# Mutations in a minibinder against EndoU nuclease

The target is EndoU nuclease from Flavobacteriales.

Target sequence: MFPKNWKLDRIQEEIAYVYENTVAKGIGQLEKKPTDLFNKFIGESSNGFDILVEVDDVGNIMNAYPYLR

Starting binder sequence: MSKIERLKKIADRVAEEDPDAGLILMATLYGIMNSFDEEQIIEQLRNIIIEFKEDKELVDVLNELLKDEGMSALEIAREIKEVLEKDQ

Structure prediction before any mutation:
Amino acid sequence: MFPKNWKLDRIQEEIAYVYENTVAKGIGQLEKKPTDLFNKFIGESSNGFDILVEVDDVGNIMNAYPYLR
Amino acid sequence: MSKIERLKKIADRVAEEDPDAGLILMATLYGIMNSFDEEQIIEQLRNIIIEFKEDKELVDVLNELLKDEGMSALEIAREIKEVLEKDQ
């Protein structure tokens, strides 16, 4: 908690957690729009907020960020 | 100090006061720093303002960034990336 750099690593851990529970299982995919460059999946992080993960057709993470309503 | 360095200090304060809120804020900044879509960058900055509307210091720096005609959205995202990655 006190080291300044741990938060980026923590975010990457939460993204990996969501990936393993969505992309890896084929769960939580949003309907792909014609204008979308990437496939979008939404899952709950271990901290209780939703994360949207953008992946290419092979499953590589292209971006990820909170999905807030 | 630059507006992005101010933003980072404010984010650290938010995380100290409320680790759950800080994680959401930092995750949003992570998405911004990795984006090449200016509309997505602007939308995510505005989402922070909405979600954290009670945090005047945070809202003020974000409004200053959004009104800064000398910085494009892509430049904002790249400076965020530089600041966050230097903190590694």

All structures here are computed, and each effect comes from comparing predicted interfaces rather than from measurement.

## E51I

The E51I mutant ranks about the same as the starting design and is not kept. Glu51, in the binder's third helix, rests against the target's Leu68, and isoleucine does likewise. A hydrocarbon side chain looks like a natural partner for leucine, but the nonpolar stem of glutamate may already supply what this contact needs.

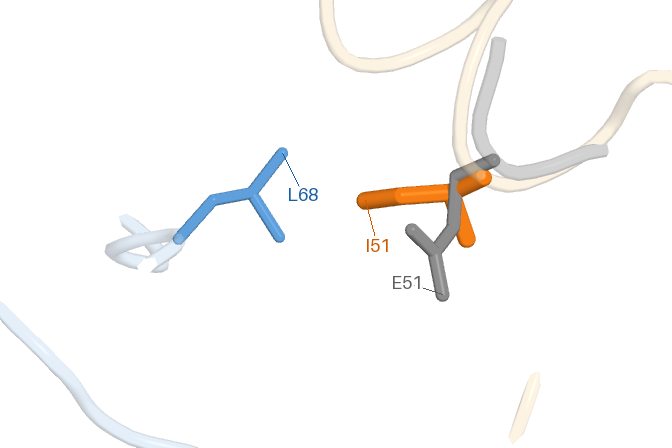
E51I beside the target's Leu68, with the old side chain in gray, the new one in orange and target residues in blue. Each close-up shows one of several predicted models, with close polar atoms joined by dashes; some don't hold up in repeat predictions, and the text doesn't count them.

## E16R

Predicted affinity is essentially unchanged by E16R, and the starting design stays. The mutation reverses a charge in the binder's first helix, but neither glutamate nor arginine makes a lasting contact with the target, which probably explains the indifference.

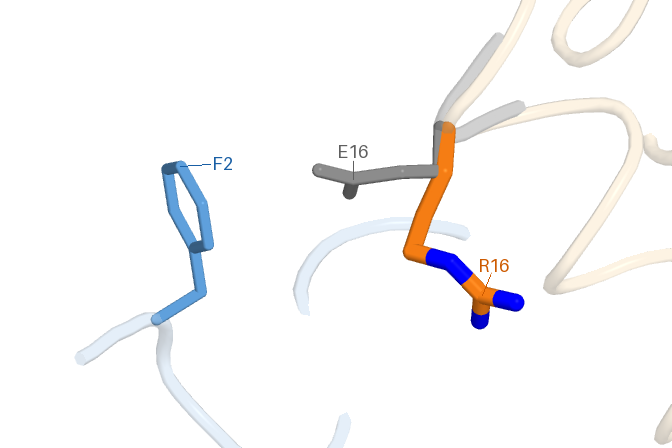
E16R, shown with the target's Phe2.

## Q40I

With Q40I the modelled interface holds level, so the mutation is set aside. Gln40, in the binder's third helix, hydrogen-bonds to the target's Glu54 and Tyr65 and also lies against the tyrosine. Isoleucine preserves only the packing, while the binder's Gln44 joins it on Tyr65. Either the added packing compensates, or the hydrogen bonds are worth little more than those the same groups could make with water.

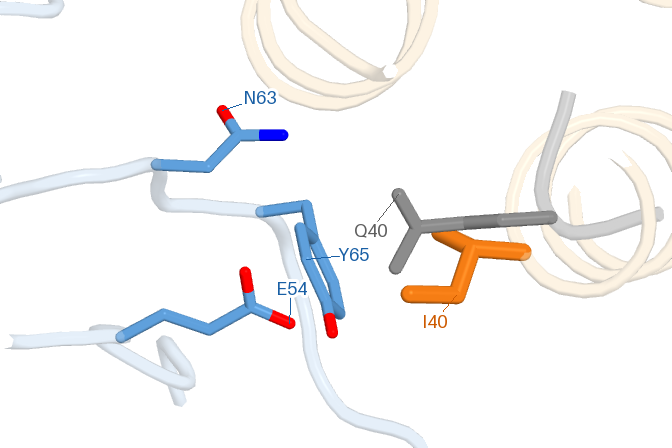
Q40I with the target's Glu54, Asn63 and Tyr65.

## G31N

G31N is predicted to weaken binding greatly and is discarded. Gly31, in the binder's second helix, forms a backbone hydrogen bond with Asn63 on a target strand. The mutant cannot be placed on the target with confidence, so its contacts are unknown. A plausible reading is that helix and strand approach too closely here to admit the asparagine side chain.

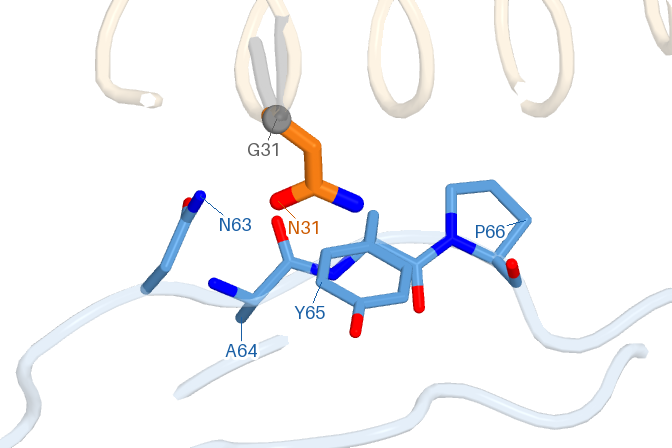
G31N laid onto the earlier design's pose, with the target's Asn63, Ala64, Tyr65 and Pro66.

## Y30F

Y30F makes no appreciable difference to the ranking, and tyrosine is retained. From the binder's second helix, Tyr30 leans on Ile11, Gln12 and Ile15 of a target helix. Phenylalanine keeps both isoleucines and exchanges Gln12 for Leu8. The ring seems to do the useful work on this largely nonpolar surface, with the hydroxyl dispensable.

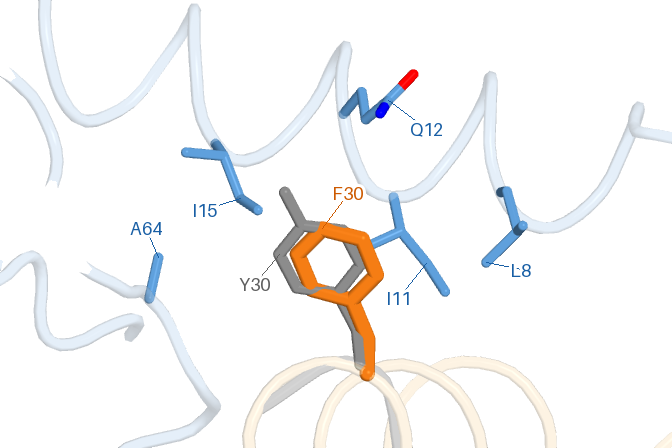
Y30F among the target's Leu8, Ile11, Gln12, Ile15 and Ala64.

## M26F

The modelled interface improves with M26F, and this mutant becomes the best design so far. Met26, in the binder's second helix, touches the target's Lys7 and Ile11, whereas phenylalanine touches only Lys7. A backbone hydrogen bond from the binder's Asp87 to the target's Asn5 also disappears, so the contacts alone do not explain the gain. Possibly a flat, rigid ring covers the hydrocarbon stem of lysine better than flexible methionine does.

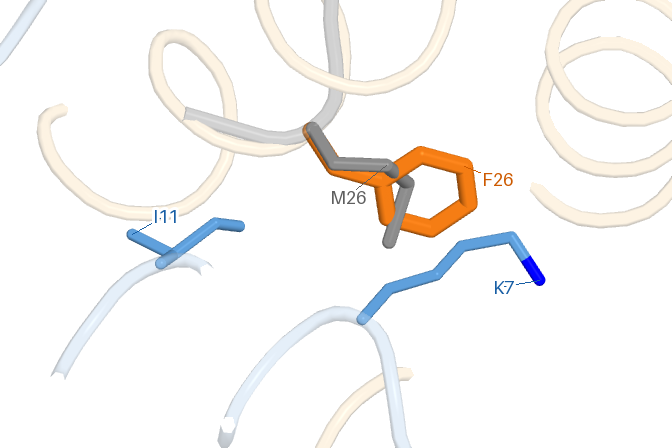
M26F next to the target's Lys7 and Ile11.

## T28F

Added to M26F, T28F increases predicted affinity, and the double mutant is carried forward as the best design so far. Thr28, in the binder's second helix, reaches only the target's Pro66. Phenylalanine spans both Pro66 and Leu68, while the binder's Ile24 gives up its contact with that leucine. Aromatic rings pack well on proline and leucine, and the benefit likely comes from covering this nonpolar patch more fully.

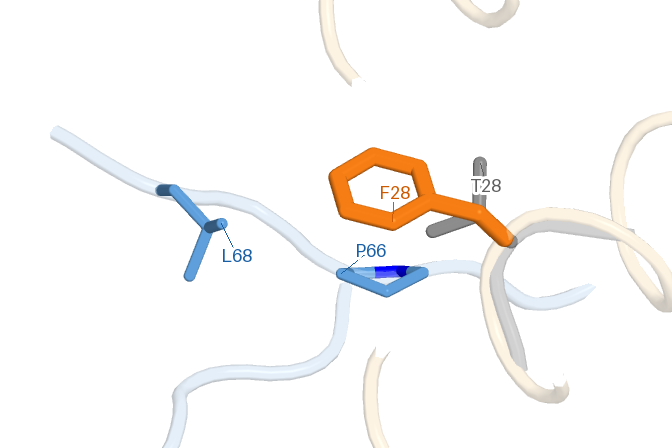
T28F with the target's Pro66 and Leu68.

## A27M

The A27M mutant ranks alongside the best design so far and does not replace it. Ala27, in the binder's second helix, sits against the target's Ile11, Phe49 and Pro66. Methionine keeps these partners and extends to the target's Glu14, Ile51 and Tyr65. Elsewhere, the binder's Ile24 gains Pro66, but its Ala15 and Leu84 part from the target's Lys7 and Leu8. The longer side chain is accommodated, yet a wider reach brings no net gain.

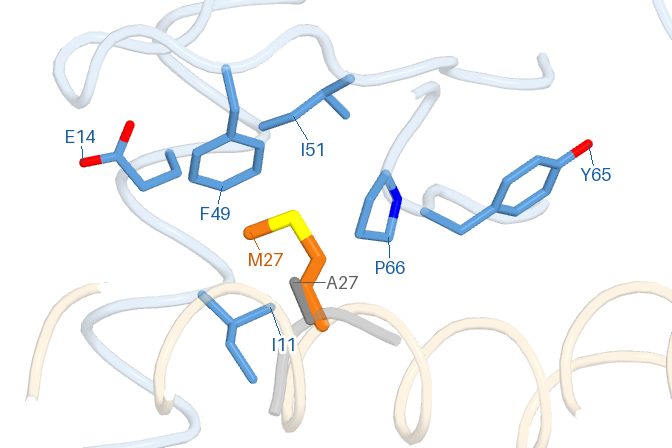
A27M amid the target's Ile11, Glu14, Phe49, Ile51, Tyr65 and Pro66.

## D12E

D12E is predicted neither to strengthen nor to weaken binding, and it is left out. In the best design so far, Asp12 of the binder's first helix forms a salt bridge with the target's Lys7. Glutamate carries the same charge on a longer arm but finds no stable partner. The ion pair apparently contributes little, as is common where water competes for the charges.

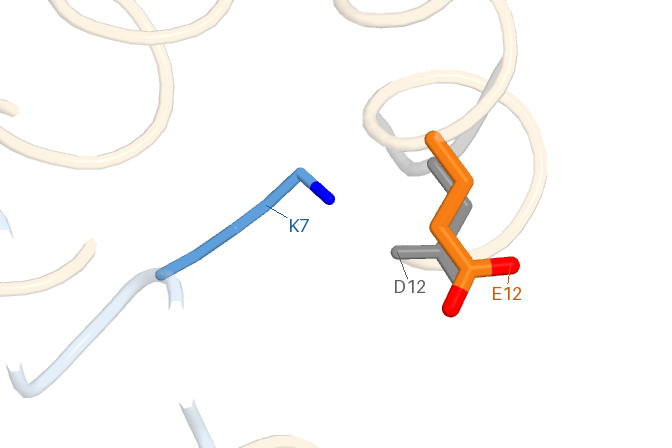
D12E near the target's Lys7.

## A27S

Predicted affinity stays much the same with A27S, so alanine remains. Serine still meets the target's Phe49 and Pro66 but loses Ile11, and the binder's Ala15 and Leu84 again lose their target contacts. Since both a small polar residue and a long nonpolar one are tolerated, position 27 appears permissive despite its hydrophobic surroundings.

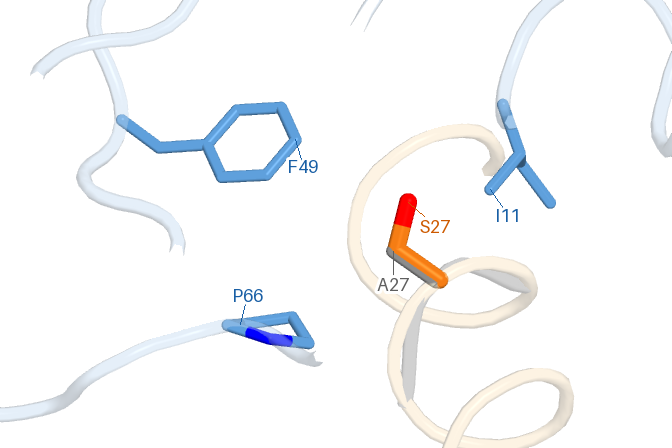
A27S with the target's Ile11, Phe49 and Pro66.

## E51L

E51L leaves the modelled interface about as good as before and is not adopted. Leucine only grazes the target's Leu68, which glutamate packed against, and the binder's Asn47 now contacts that residue. Together with the isoleucine mutant, this suggests that extra hydrophobicity at binder position 51 offers no advantage.

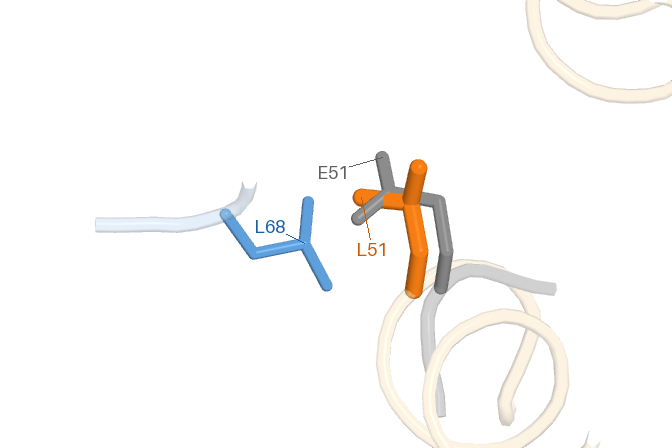
E51L beside the target's Leu68.

## F26E

The modelled interface deteriorates with F26E, and Phe26 stays. Glutamate still lies against the target's Lys7 but forms no salt bridge, and the binder's Leu84 loses the target's Leu8. A neighboring lysine does not guarantee a home for an acid. The results for methionine, phenylalanine and glutamate suggest that this position is served by nonpolar cover of the lysine's stem, where a carboxylate may pay for shedding water.

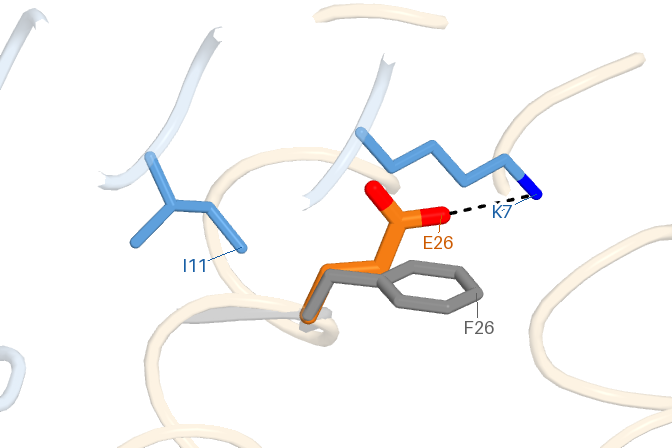
F26E next to the target's Lys7 and Ile11.

## D20N

The ranking hardly moves with D20N, which is not carried forward. In the best design so far, Asp20 of the binder's second helix only brushes Asn47 in a target loop. Asparagine removes the charge and forms a hydrogen bond with that residue. The new bond may simply replace one with water, leaving little net benefit.

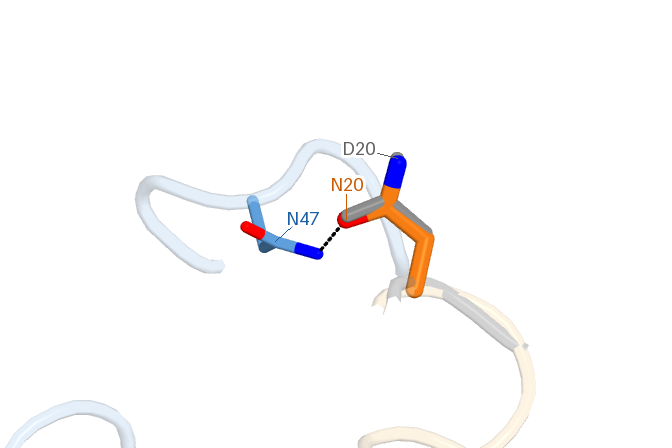
D20N with the target's Asn47.

## L23A

Predicted affinity decreases sharply with L23A, and the mutation is dropped. Leu23, in the binder's second helix, nestles against the target's Arg10, Asn47 and Phe49. Alanine loses Arg10 and makes only glancing contact with Ile11, Asn47 and Phe49. Leucine presumably fills a hollow between the aromatic ring and the arginine's stem, which a methyl group leaves mostly empty.

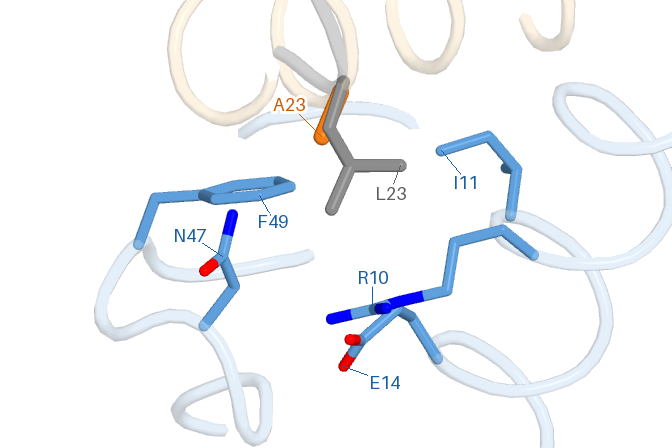
L23A among the target's Arg10, Ile11, Glu14, Asn47 and Phe49.

## L84Y

The L84Y mutant ranks worse, leaving the best design so far in place. Leu84, in the binder's fifth helix, packs against the target's Leu8, whereas tyrosine leaves that partner and just skims Asn5. The binder's Phe26 and Tyr30 pick up Leu8 and Phe26 also reaches Ile11, but the binder's Ala15 loses Lys7. The bulkier ring may fit poorly and disturb the surrounding packing. Loss of the Leu8 contact is unlikely to be the whole cause, since both position 27 mutants lose it without penalty.

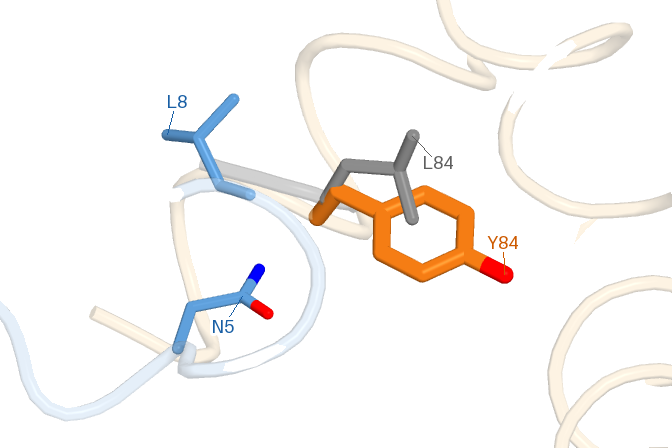
L84Y with the target's Asn5 and Leu8.

## G31D

G31D ranks far worse and is rejected. Aspartate presses on the target's Tyr65, and the backbone hydrogen bond that glycine made to Asn63 is gone. The disruption spreads: the binder's Gln40 loses its hydrogen bond to Glu54, Ala27 loses Phe49, and Ala15 loses Lys7, although Tyr30 gains Leu8. Because neutral asparagine is also heavily penalized, crowding is a likelier common cause than charge.

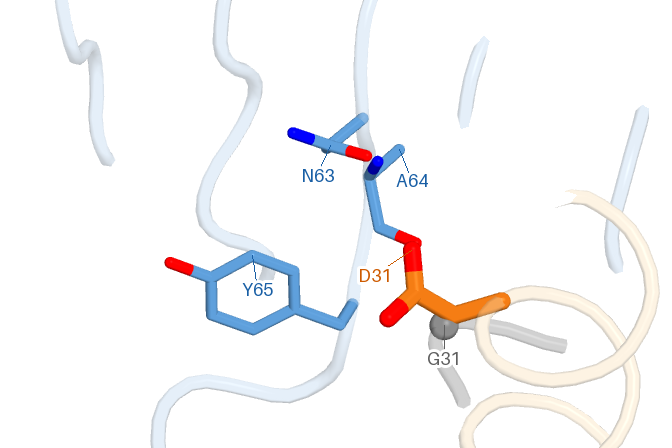
G31D against the target's Asn63, Ala64 and Tyr65.

## L23R

L23R is predicted to weaken binding severely, so Leu23 is kept. Arginine touches and hydrogen-bonds to the target's Asn47, but it gives up leucine's packing on Phe49 and Arg10 and brings its positive charge close to that of Arg10. A new hydrogen bond from the binder's Gln40 to the target's Asn63 does not rescue it. Alanine and arginine share the loss of snug nonpolar packing, which is probably the main cost, and repulsion may add to it here.

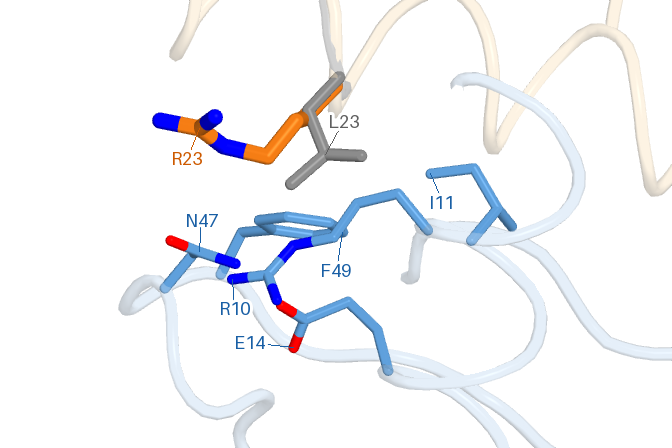
L23R among the target's Arg10, Ile11, Glu14, Asn47 and Phe49.

## The final design and what the target asks of a binder

The best design overall carries M26F and T28F. It ranks far better than the start, and its interface is predicted with confidence.

Final binder sequence: MSKIERLKKIADRVAEEDPDAGLILFAFLYGIMNSFDEEQIIEQLRNIIIEFKEDKELVDVLNELLKDEGMSALEIAREIKEVLEKDQ

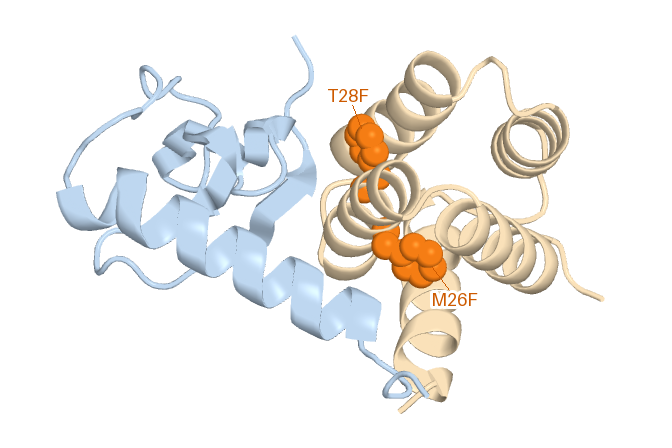
The whole final complex, with the target in pale blue, the binder in pale orange and the side chains that differ from the start as orange spheres.

The predictions favor an interface carried by the binder's second helix. Its most sensitive positions are 23, which needs a full nonpolar side chain such as leucine against the target's Arg10 and Phe49, and 31, where glycine lets the backbone reach the target's Asn63. Phenylalanine is favored at 26, over the target's Lys7, and at 28, across Pro66 and Leu68. Either tyrosine or phenylalanine serves at 30, on the target's Ile11 and Ile15. In the fifth helix, leucine at 84 is preferred beside the target's Leu8.

Binder positions 12, 16, 20, 27, 40 and 51 tolerate the substitutions tried, and gaining or losing a polar contact among them has little computed effect. The changes to avoid, by these predictions, are shrinking Leu23 or giving it a positive charge, putting asparagine or aspartate in place of Gly31, placing an acid at 26, and enlarging Leu84 to tyrosine.